# Refining a minibinder against a Micrococcus lylae DUF6318 family protein

The target sequence, possibly a single domain of the protein: MPEEGEASDATSSDADSTEAGGSGDGGSDDGEYVPASEDGPAQNVPKPQMPEEMKEETEDGAKAAVQYWWDTMTYLQRTGDAEPMKAVSAETCTFCNSFADAMSTIYSEGGWHEGSTATVTSAVVWSNEGGETTVTTTVNHEEAKQYHKDGTEDPEGADDAHNDLPWRTVLHFDSDQGTWIVDNTWASGEEQ

The starting binder: MESAVEELEEIYEAMKNHLDRRTLIALDFLIKQVKNNKIDSKSYERAVESFYELYKAYLERKR

Predicted complex (target, then binder):
């Protein structure tokens, strides 16, 4: 007997493809990606993969690391899973850790986030001295919505889309981990 | 007591209409952690320094 009633769950997590229409596919170990909506959080979100370039102590490696870090930001906002971001962020990065903990907390309380895809549109290594590398970027931020557990909107997480918002990121190459680590990042100015 | 919390809240209010939303989320969460005593002293001092640096940069841009 099926359960005509509430079959939704069983399907569970895995795969109901309510049609992962816009899904990415980056090594998912579950079913098809389902975007967030007012009806619930995203499901089967692919975890970002570290590009090989960020494992090299070069300017291109630093730029790739900043792109990856933003991919982990998008992943965090879609899932509440901060581990990929924290793995490439120093404990001294106040923004990194506070934002990650804020998002994880929203998810632990049953809320969720929608949108907020971040796309780096330019990147320049501004300085590279004394073991510190600073990358300046512009980032497009997709419109964001945030929901309480009961599906009502939470305006504290809502945002309009923003294009070419400048961010500055300070990184170092950690030879023990074999990759770049973000030491700090902040929005560094205004768009015109 | 919390005078540090009040100071952080004043900085947040002064800047909230001028900061990126993600930054606001991070700062608001941090203030809540301090108010609930869920932050160790080392992390607290680092966070306060970060707030002051951000505030100084904001004031420089306002001039």
């Amino acid at each position: 007997m099926p359960e005509e009633g509430e079959a939704s769950d069983a399907t569970s997590s895995d795969a109901d493809s309510t049609e992962a229409g816009g899904s990415g596919d980056g090594g998912s170990d579950d079913g098809e990606y389902v975007p967030a909506s007012e009806d619930g959080p995203a499901q089967n979100v692919p975890k970002p993969q570290m590009p090989e370039e960020m494992k090299e102590e070069t300017e291109d490696g630093a730029k790739a690391a900043v792109q990856y870090w933003w991919d982990t930001m998008t992943y965090l906002q879609r899932t509440g899973d901060a581990e990929p971001m924290k793995a490439v962020s120093a404990e001294t990065c106040t923004f990194c850790n506070s934002f990650a903990d804020a998002m994880s907390t929203i998810y632990s309380e049953g809320g969720w986030h929608e949108g907020s895809t971040a796309t780096v549109t330019s990147a320049v290594v501004w300085s590279n001295e004394g073991g510190e590398t600073t990358v300046t970027t512009t980032v497009n931020h997709e419109e964001a919505k945030q929901y309480h557990k009961d599906g009502t909107e939470d305006p504290e997480g809502a945002d309009d889309a923003h294009n070419d918002l400048p961010w500055r990121t300070v990184l170092h190459f950690d030879s023990d981990q074999g990759t770049w680590i973000v030491d700090n990042t902040w929005a560094s100015g205004e768009e015109q | 007591m919390e005078s540090a919390v009040e100071e952080l809240e004043e900085i947040y209010e002064a800047m909230k209409n001028h900061l990126d939303r993600r930054t606001l989320i991070a700062l608001d969460f941090l203030i809540k952690q301090v108010k609930n005593n869920k932050i160790d002293s080392k992390s607290y001092e680092r966070a306060v320094e970060s707030f002051y640096e951000l505030y100084k940069a904001y004031l420089e841009r306002k001039r």

The binder has 63 residues, so every higher residue number below belongs to the target. Its second helix lies against a hydrophobic patch formed by F95, F99 and M103, beside an acidic loop carrying E156 and D159. Its third helix meets T92 and T94.

All structures and binding outcomes here are predictions, with no measurements behind them. Each mutant is made from the incumbent, the best design so far, and compared with it. Changes carry forward only when a mutant replaces the incumbent.

## The two contacting helices

The first mutant combines F29L and S50G. F29 rests against D101, A102 and T105, while S50 hydrogen-bonds to T94. The mutant is predicted to bind far more weakly, and it has no reliable placement on the target. Leucine offers less surface than a ring, and glycine may loosen helix 3.

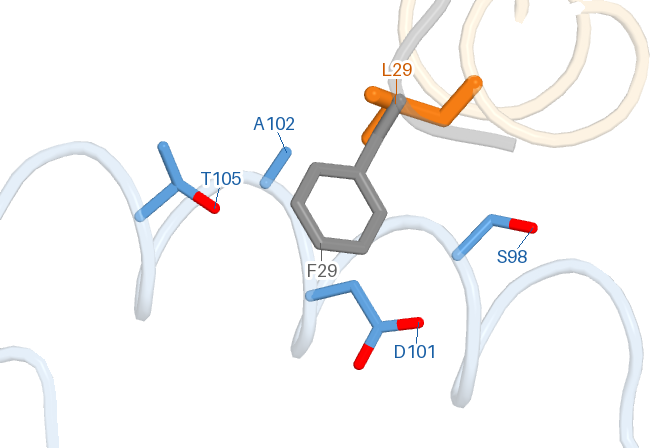
F29L near target D101, A102 and T105, with the old side chain gray, the new one orange and target residues blue. The close-ups each come from a single predicted structure, whose polar contacts are dashed; a bond that most other predictions lack is treated as absent in the text.

Next come R46Y and A57I in helix 3. R46 leans on T92, and A57 has no lasting partner. This mutant is expected to be a stronger binder and becomes the incumbent. Y46 lies against E91 and T92, with a backbone hydrogen bond to T94, while I57 grazes R168 and S188. Elsewhere, R22 trades D159 and W167 for M73, Q77 and S116. Broader packing may explain the gain, though neither change is tested alone.

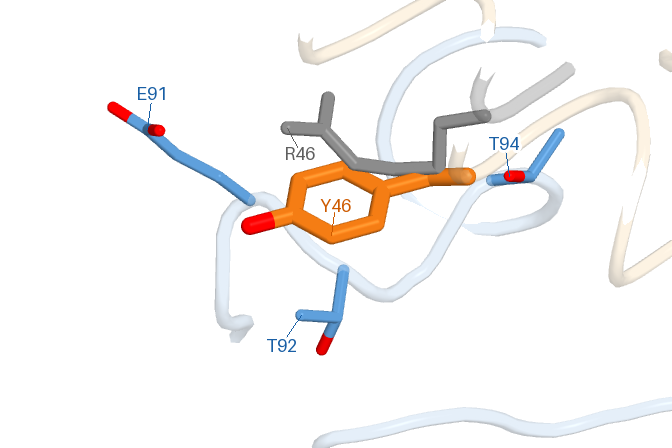
R46Y with target E91, T92 and T94.

A47F and L54V alter an alanine that brushes T94 and a leucine that rests on W186. Predicted binding is much weaker, with no dependable pose. The phenylalanine may be too bulky, or valine too short to reach the tryptophan.

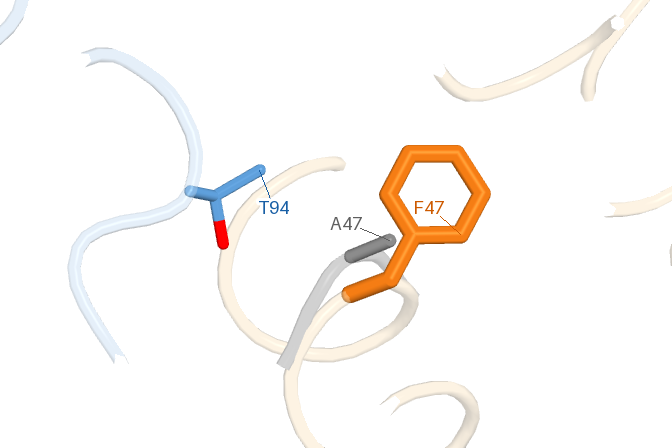
A47F beside target T94.

## Around W167, W186 and the target's central helix

L19H and R61T both face the target's tail, where L19 skims E190 and R61 lies against G189. The result is expected to be a far weaker binder. H19 meets A187, but T61 finds no partner, and the binder's T23 and L27 leave W186. Uncovering that aromatic surface may be costly.

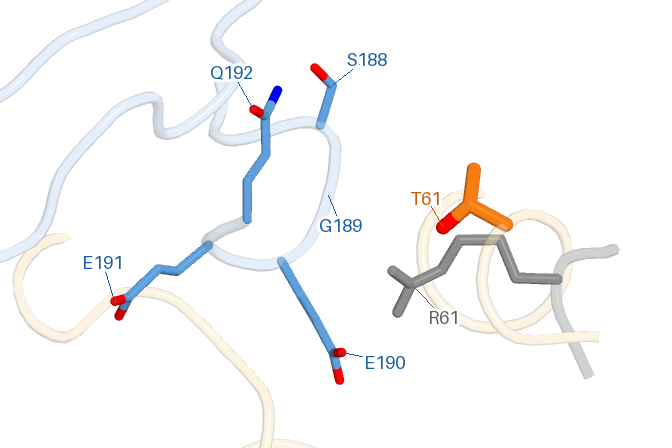
R61T near the target stretch from S188 to Q192.

D20A and F29Y change a loop residue touching W167 and the ring over D101 and A102. This pair is predicted to bind far more weakly, and no trustworthy complex emerges. Aspartate often caps the start of a helix, so losing D20 may unsettle helix 2.

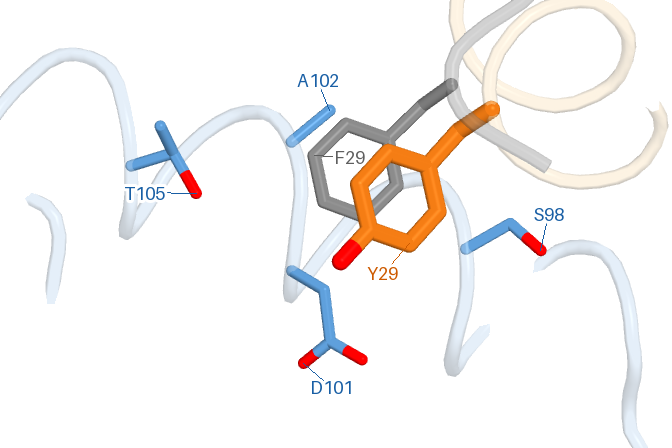
F29Y with target S98, D101, A102 and T105.

L54R and R61Y replace the partners of W186 and G189, respectively. A weaker binder is expected. R54 still reaches W186, but T23 and L27 lose it, and Y61 makes no stable contact. A charge may fit poorly among these largely nonpolar contacts.

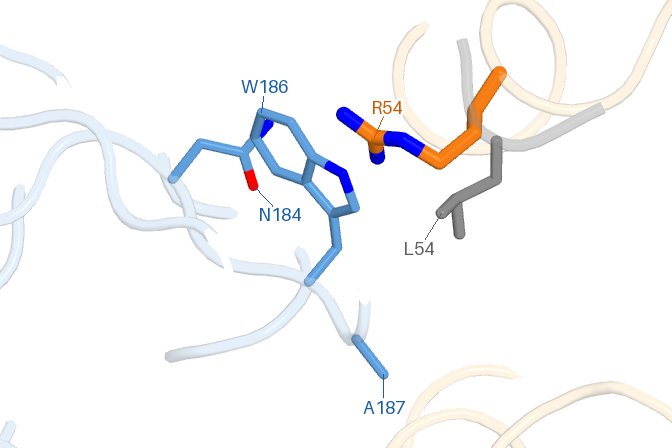
L54R with target N184, W186 and A187.

D20F and R21M put hydrophobic side chains where D20 meets W167 and R21 meets D159. Binding is predicted to be far weaker, and the pose is uncertain. Possible causes are the loss of a helix cap and of a positive charge beside the acidic loop.

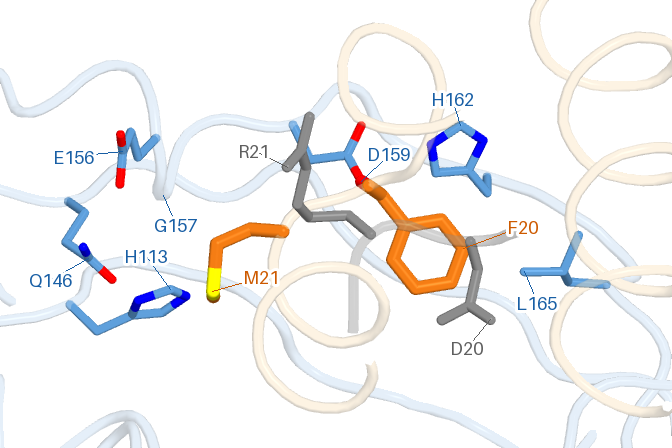
R21M and D20F near target H113, E156, D159 and L165.

F29L returns with K42M. In the incumbent, F29 covers D101 and A102, and K42 forms a salt bridge with E91. The mutant is expected to be a much weaker binder. It cannot be placed reliably, so the costs of losing the ring and the charge remain unresolved.

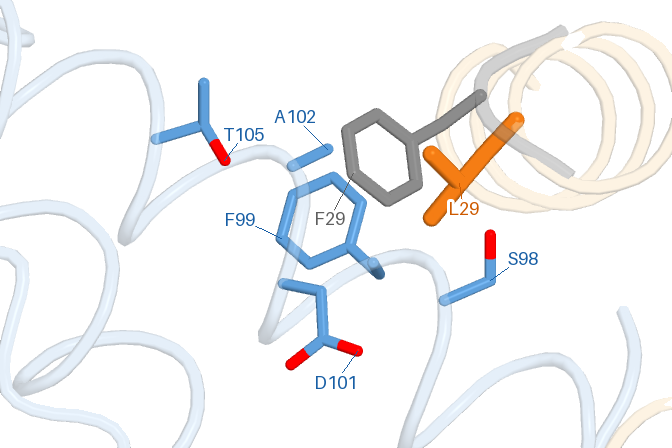
F29L laid onto the earlier design's pose, near target F99, D101 and A102.

## The F95 and F99 patch and the acidic loop

D20V and R22E follow. D20 touches W167, while R22 sits among M73, F95 and F99 and hydrogen-bonds to Q77, H141 and the S116 backbone. This mutant is predicted to bind more weakly. V20 contacts L165, W167 and A187, E22 keeps the H141 bond, and R21 gains bonds to Q77 and H113. However, T23 and L27 leave W186 and the K42 salt bridge breaks, which may outweigh those gains.

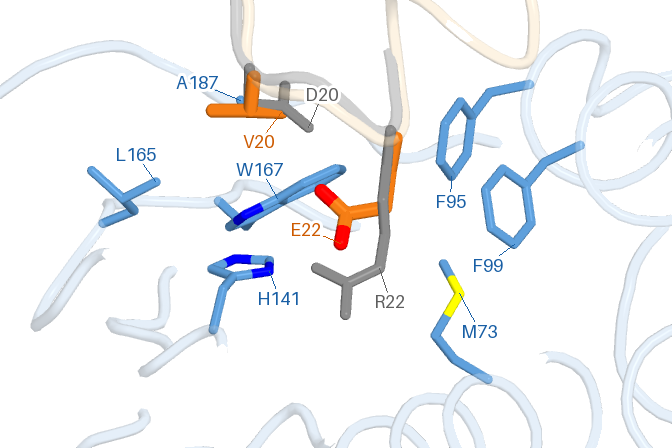
R22E and D20V with target F95, F99, H141, L165 and W167.

F29L is now paired with L54M, altering the contacts with D101 and A102 and with W186. The prediction is far weaker binding, without a credible pose. Every mutant carrying F29L fares this way, which suggests that the ring matters, although a second change is always present.

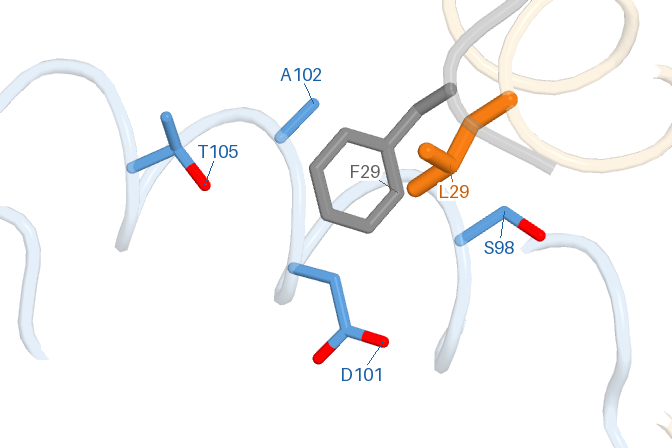
F29L beside target S98, D101, A102 and T105.

R22E and Y52A replace the arginine beside F95, F99 and H141 and a tyrosine with no regular target contact. A far weaker binder is expected, and its position is unresolved. Y52 may support the binder's own fold, but the contacts cannot show this.

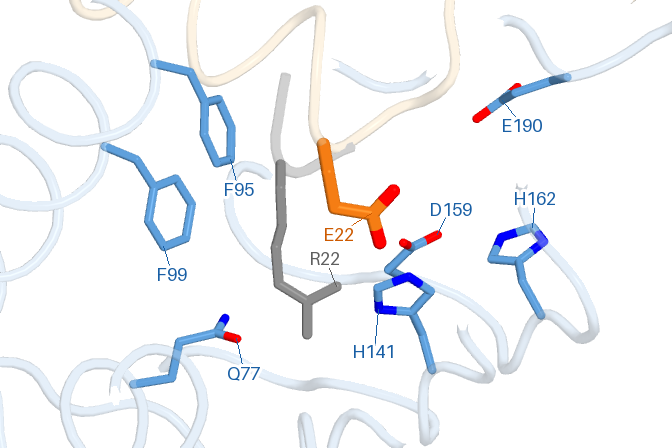
R22E laid onto the earlier design's pose, near target Q77, F95, F99 and H141.

The next mutant makes the same R22E change at the patch and adds L24R, where the leucine has no steady partner. It is predicted to bind more tightly and takes over as the incumbent. E22 lies against F95, F99 and W167 and hydrogen-bonds to H141. R24 bonds to the backbone of E156 and A158, and R21 engages Q77, H113 and A144.

The other R22E mutants rank below their parent, even where R21 gains the same partners, so context appears to matter. R24 may anchor the acidic loop while restoring some of the positive charge lost at position 22.

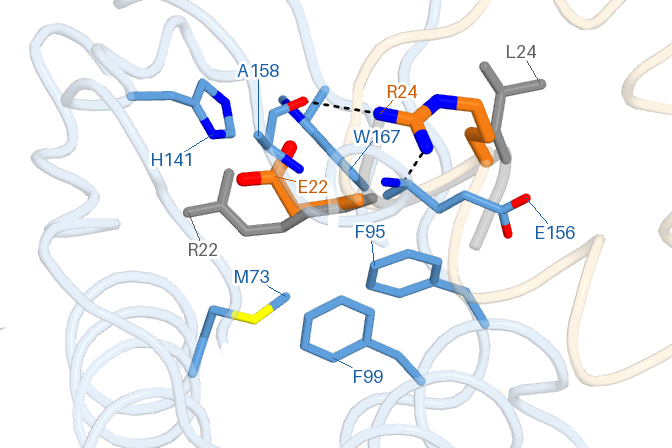
R22E and L24R with target F99, H141, E156, A158 and W167.

## The flanks of the interface

H18Y and L54Q change a histidine with no persistent contact and the leucine on W186. The mutant is expected to be a weaker binder. Y18 finds no partner either, and Q54 only brushes W186 and A187. Together with the valine, arginine and methionine results, this suggests that both leucine's shape and its nonpolar character suit the site.

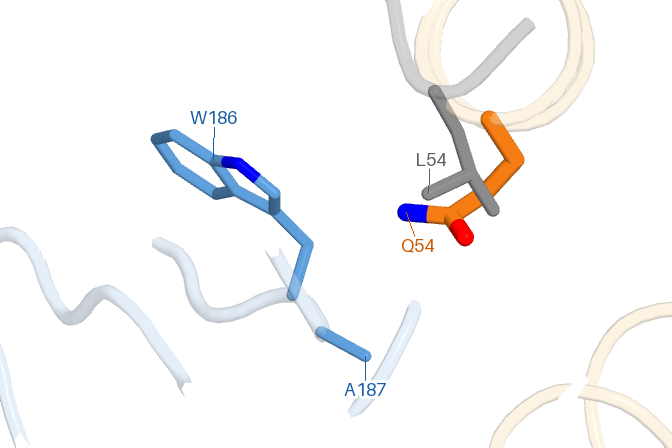
L54Q beside target W186 and A187.

F29Y is tried with I39F. F29 lies over D101, A102 and T105, while loop residue I39 does not engage the target. Tighter binding is predicted, and both changes enter the incumbent. Y29 keeps the same partners, and F39 gains none. The pose shifts, letting the binder's Y12 hydrogen-bond to E156 and D20 meet W167 and A187, while backbone bonds to S98 and the K42 salt bridge disappear. The new seating may explain the gain, but neither change can claim it alone. Tyrosine's acceptance here casts suspicion on D20A in the earlier pairing.

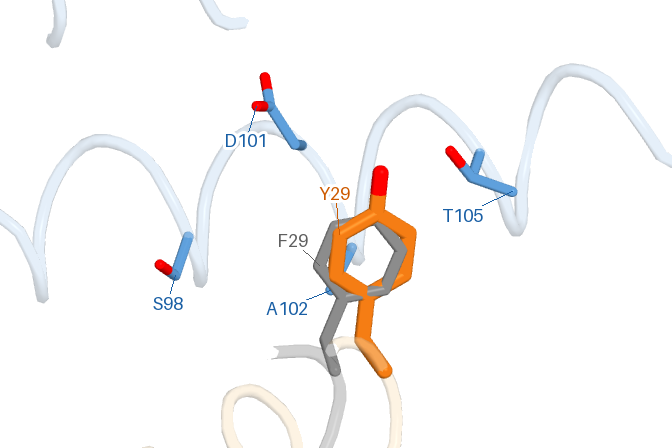
F29Y near target S98, D101, A102 and T105.

N17D and E53Q affect an asparagine without a target partner and a glutamate hydrogen-bonded to T94. Predicted binding is about the same, so the incumbent stays. D17 remains unengaged and Q53 keeps the bond, which apparently needs no negative charge.

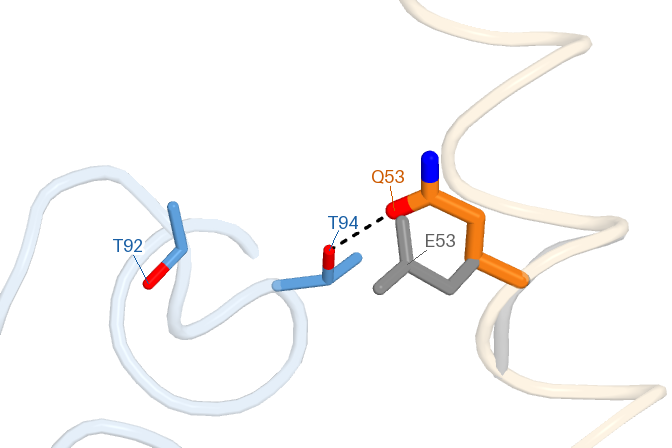
E53Q with target T92 and T94.

D20P and T23K replace the aspartate against W167 and A187 and a threonine that grazes F95. This mutant is predicted to bind far more weakly. P20 retains its partners, and K23 reaches F95, W167, W186 and the T185 backbone. Yet the binder shifts, parting Y12 from E156 and E22 from W167. Lysine's charge may be costly to bury, and proline cannot cap a helix as aspartate does.

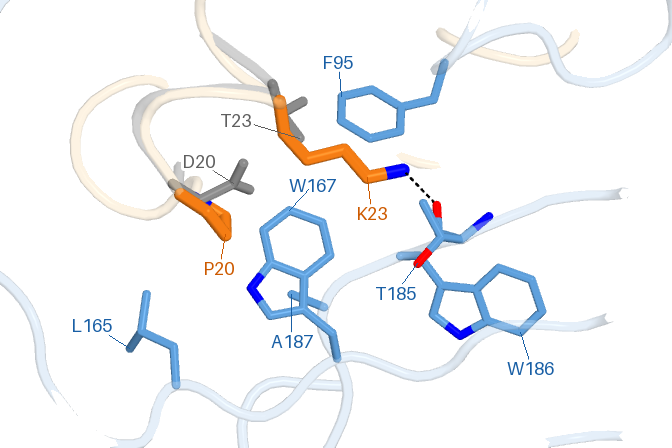
T23K and D20P with target F95, W167, T185, W186 and A187.

S50R and R63T alter light contacts, those of S50 with T94 and S98 and of R63 with R168. The mutant is expected to bind about as tightly as the incumbent and is not kept. R50 forms a salt bridge with D101 and hydrogen-bonds to S98 and the N97 backbone, while T63 has no stable partner. The new bonds may only repay the cost of desolvating and ordering an arginine.

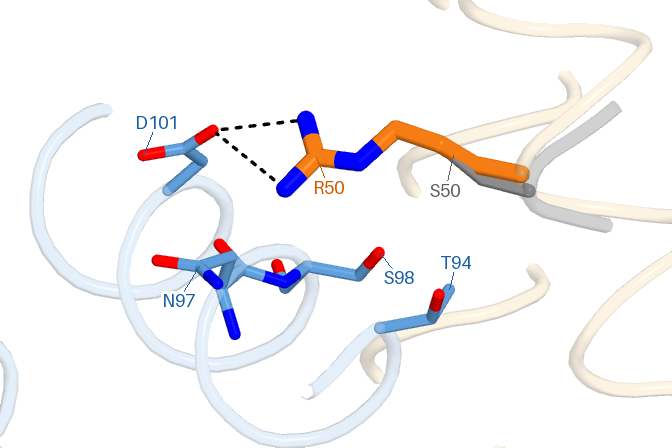
S50R with target T94, N97, S98 and D101.

## The whole interface

The best design carries R22E, L24R, F29Y, I39F, R46Y and A57I. It is predicted to bind far more tightly than the start, with a confidently modelled interface.

Its sequence: MESAVEELEEIYEAMKNHLDRETRIALDYLIKQVKNNKFDSKSYEYAVESFYELYKIYLERKR

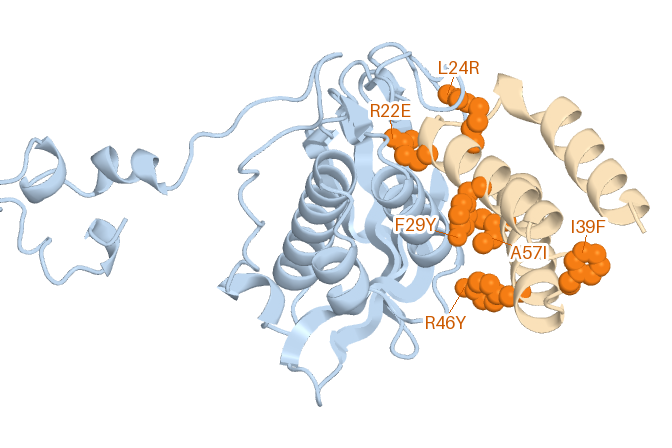
The final complex, with the target pale blue, the binder pale orange and side chains that differ from the start as orange spheres.

The predictions favor a binder whose second helix covers F99 with nonpolar I25 and A26 and lays an aromatic ring at position 29 across D101, A102 and T105. They favor glutamate at 22, bonded to H141, when it is accompanied by arginines at 21 and 24 that reach Q77, H113 and the acidic loop's backbone. On helix 3, they favor leucine at 54 against T94 and F95, nonpolar I57 on W186, and either glutamate or glutamine at 53 to bond with T94.

They argue against replacing D20, L54 or R61, shrinking position 29 to leucine, or placing lysine at 23 among the target's aromatic rings, though each warning rests on paired changes. Extra polar contacts, such as those of R50, do not by themselves promise tighter predicted binding.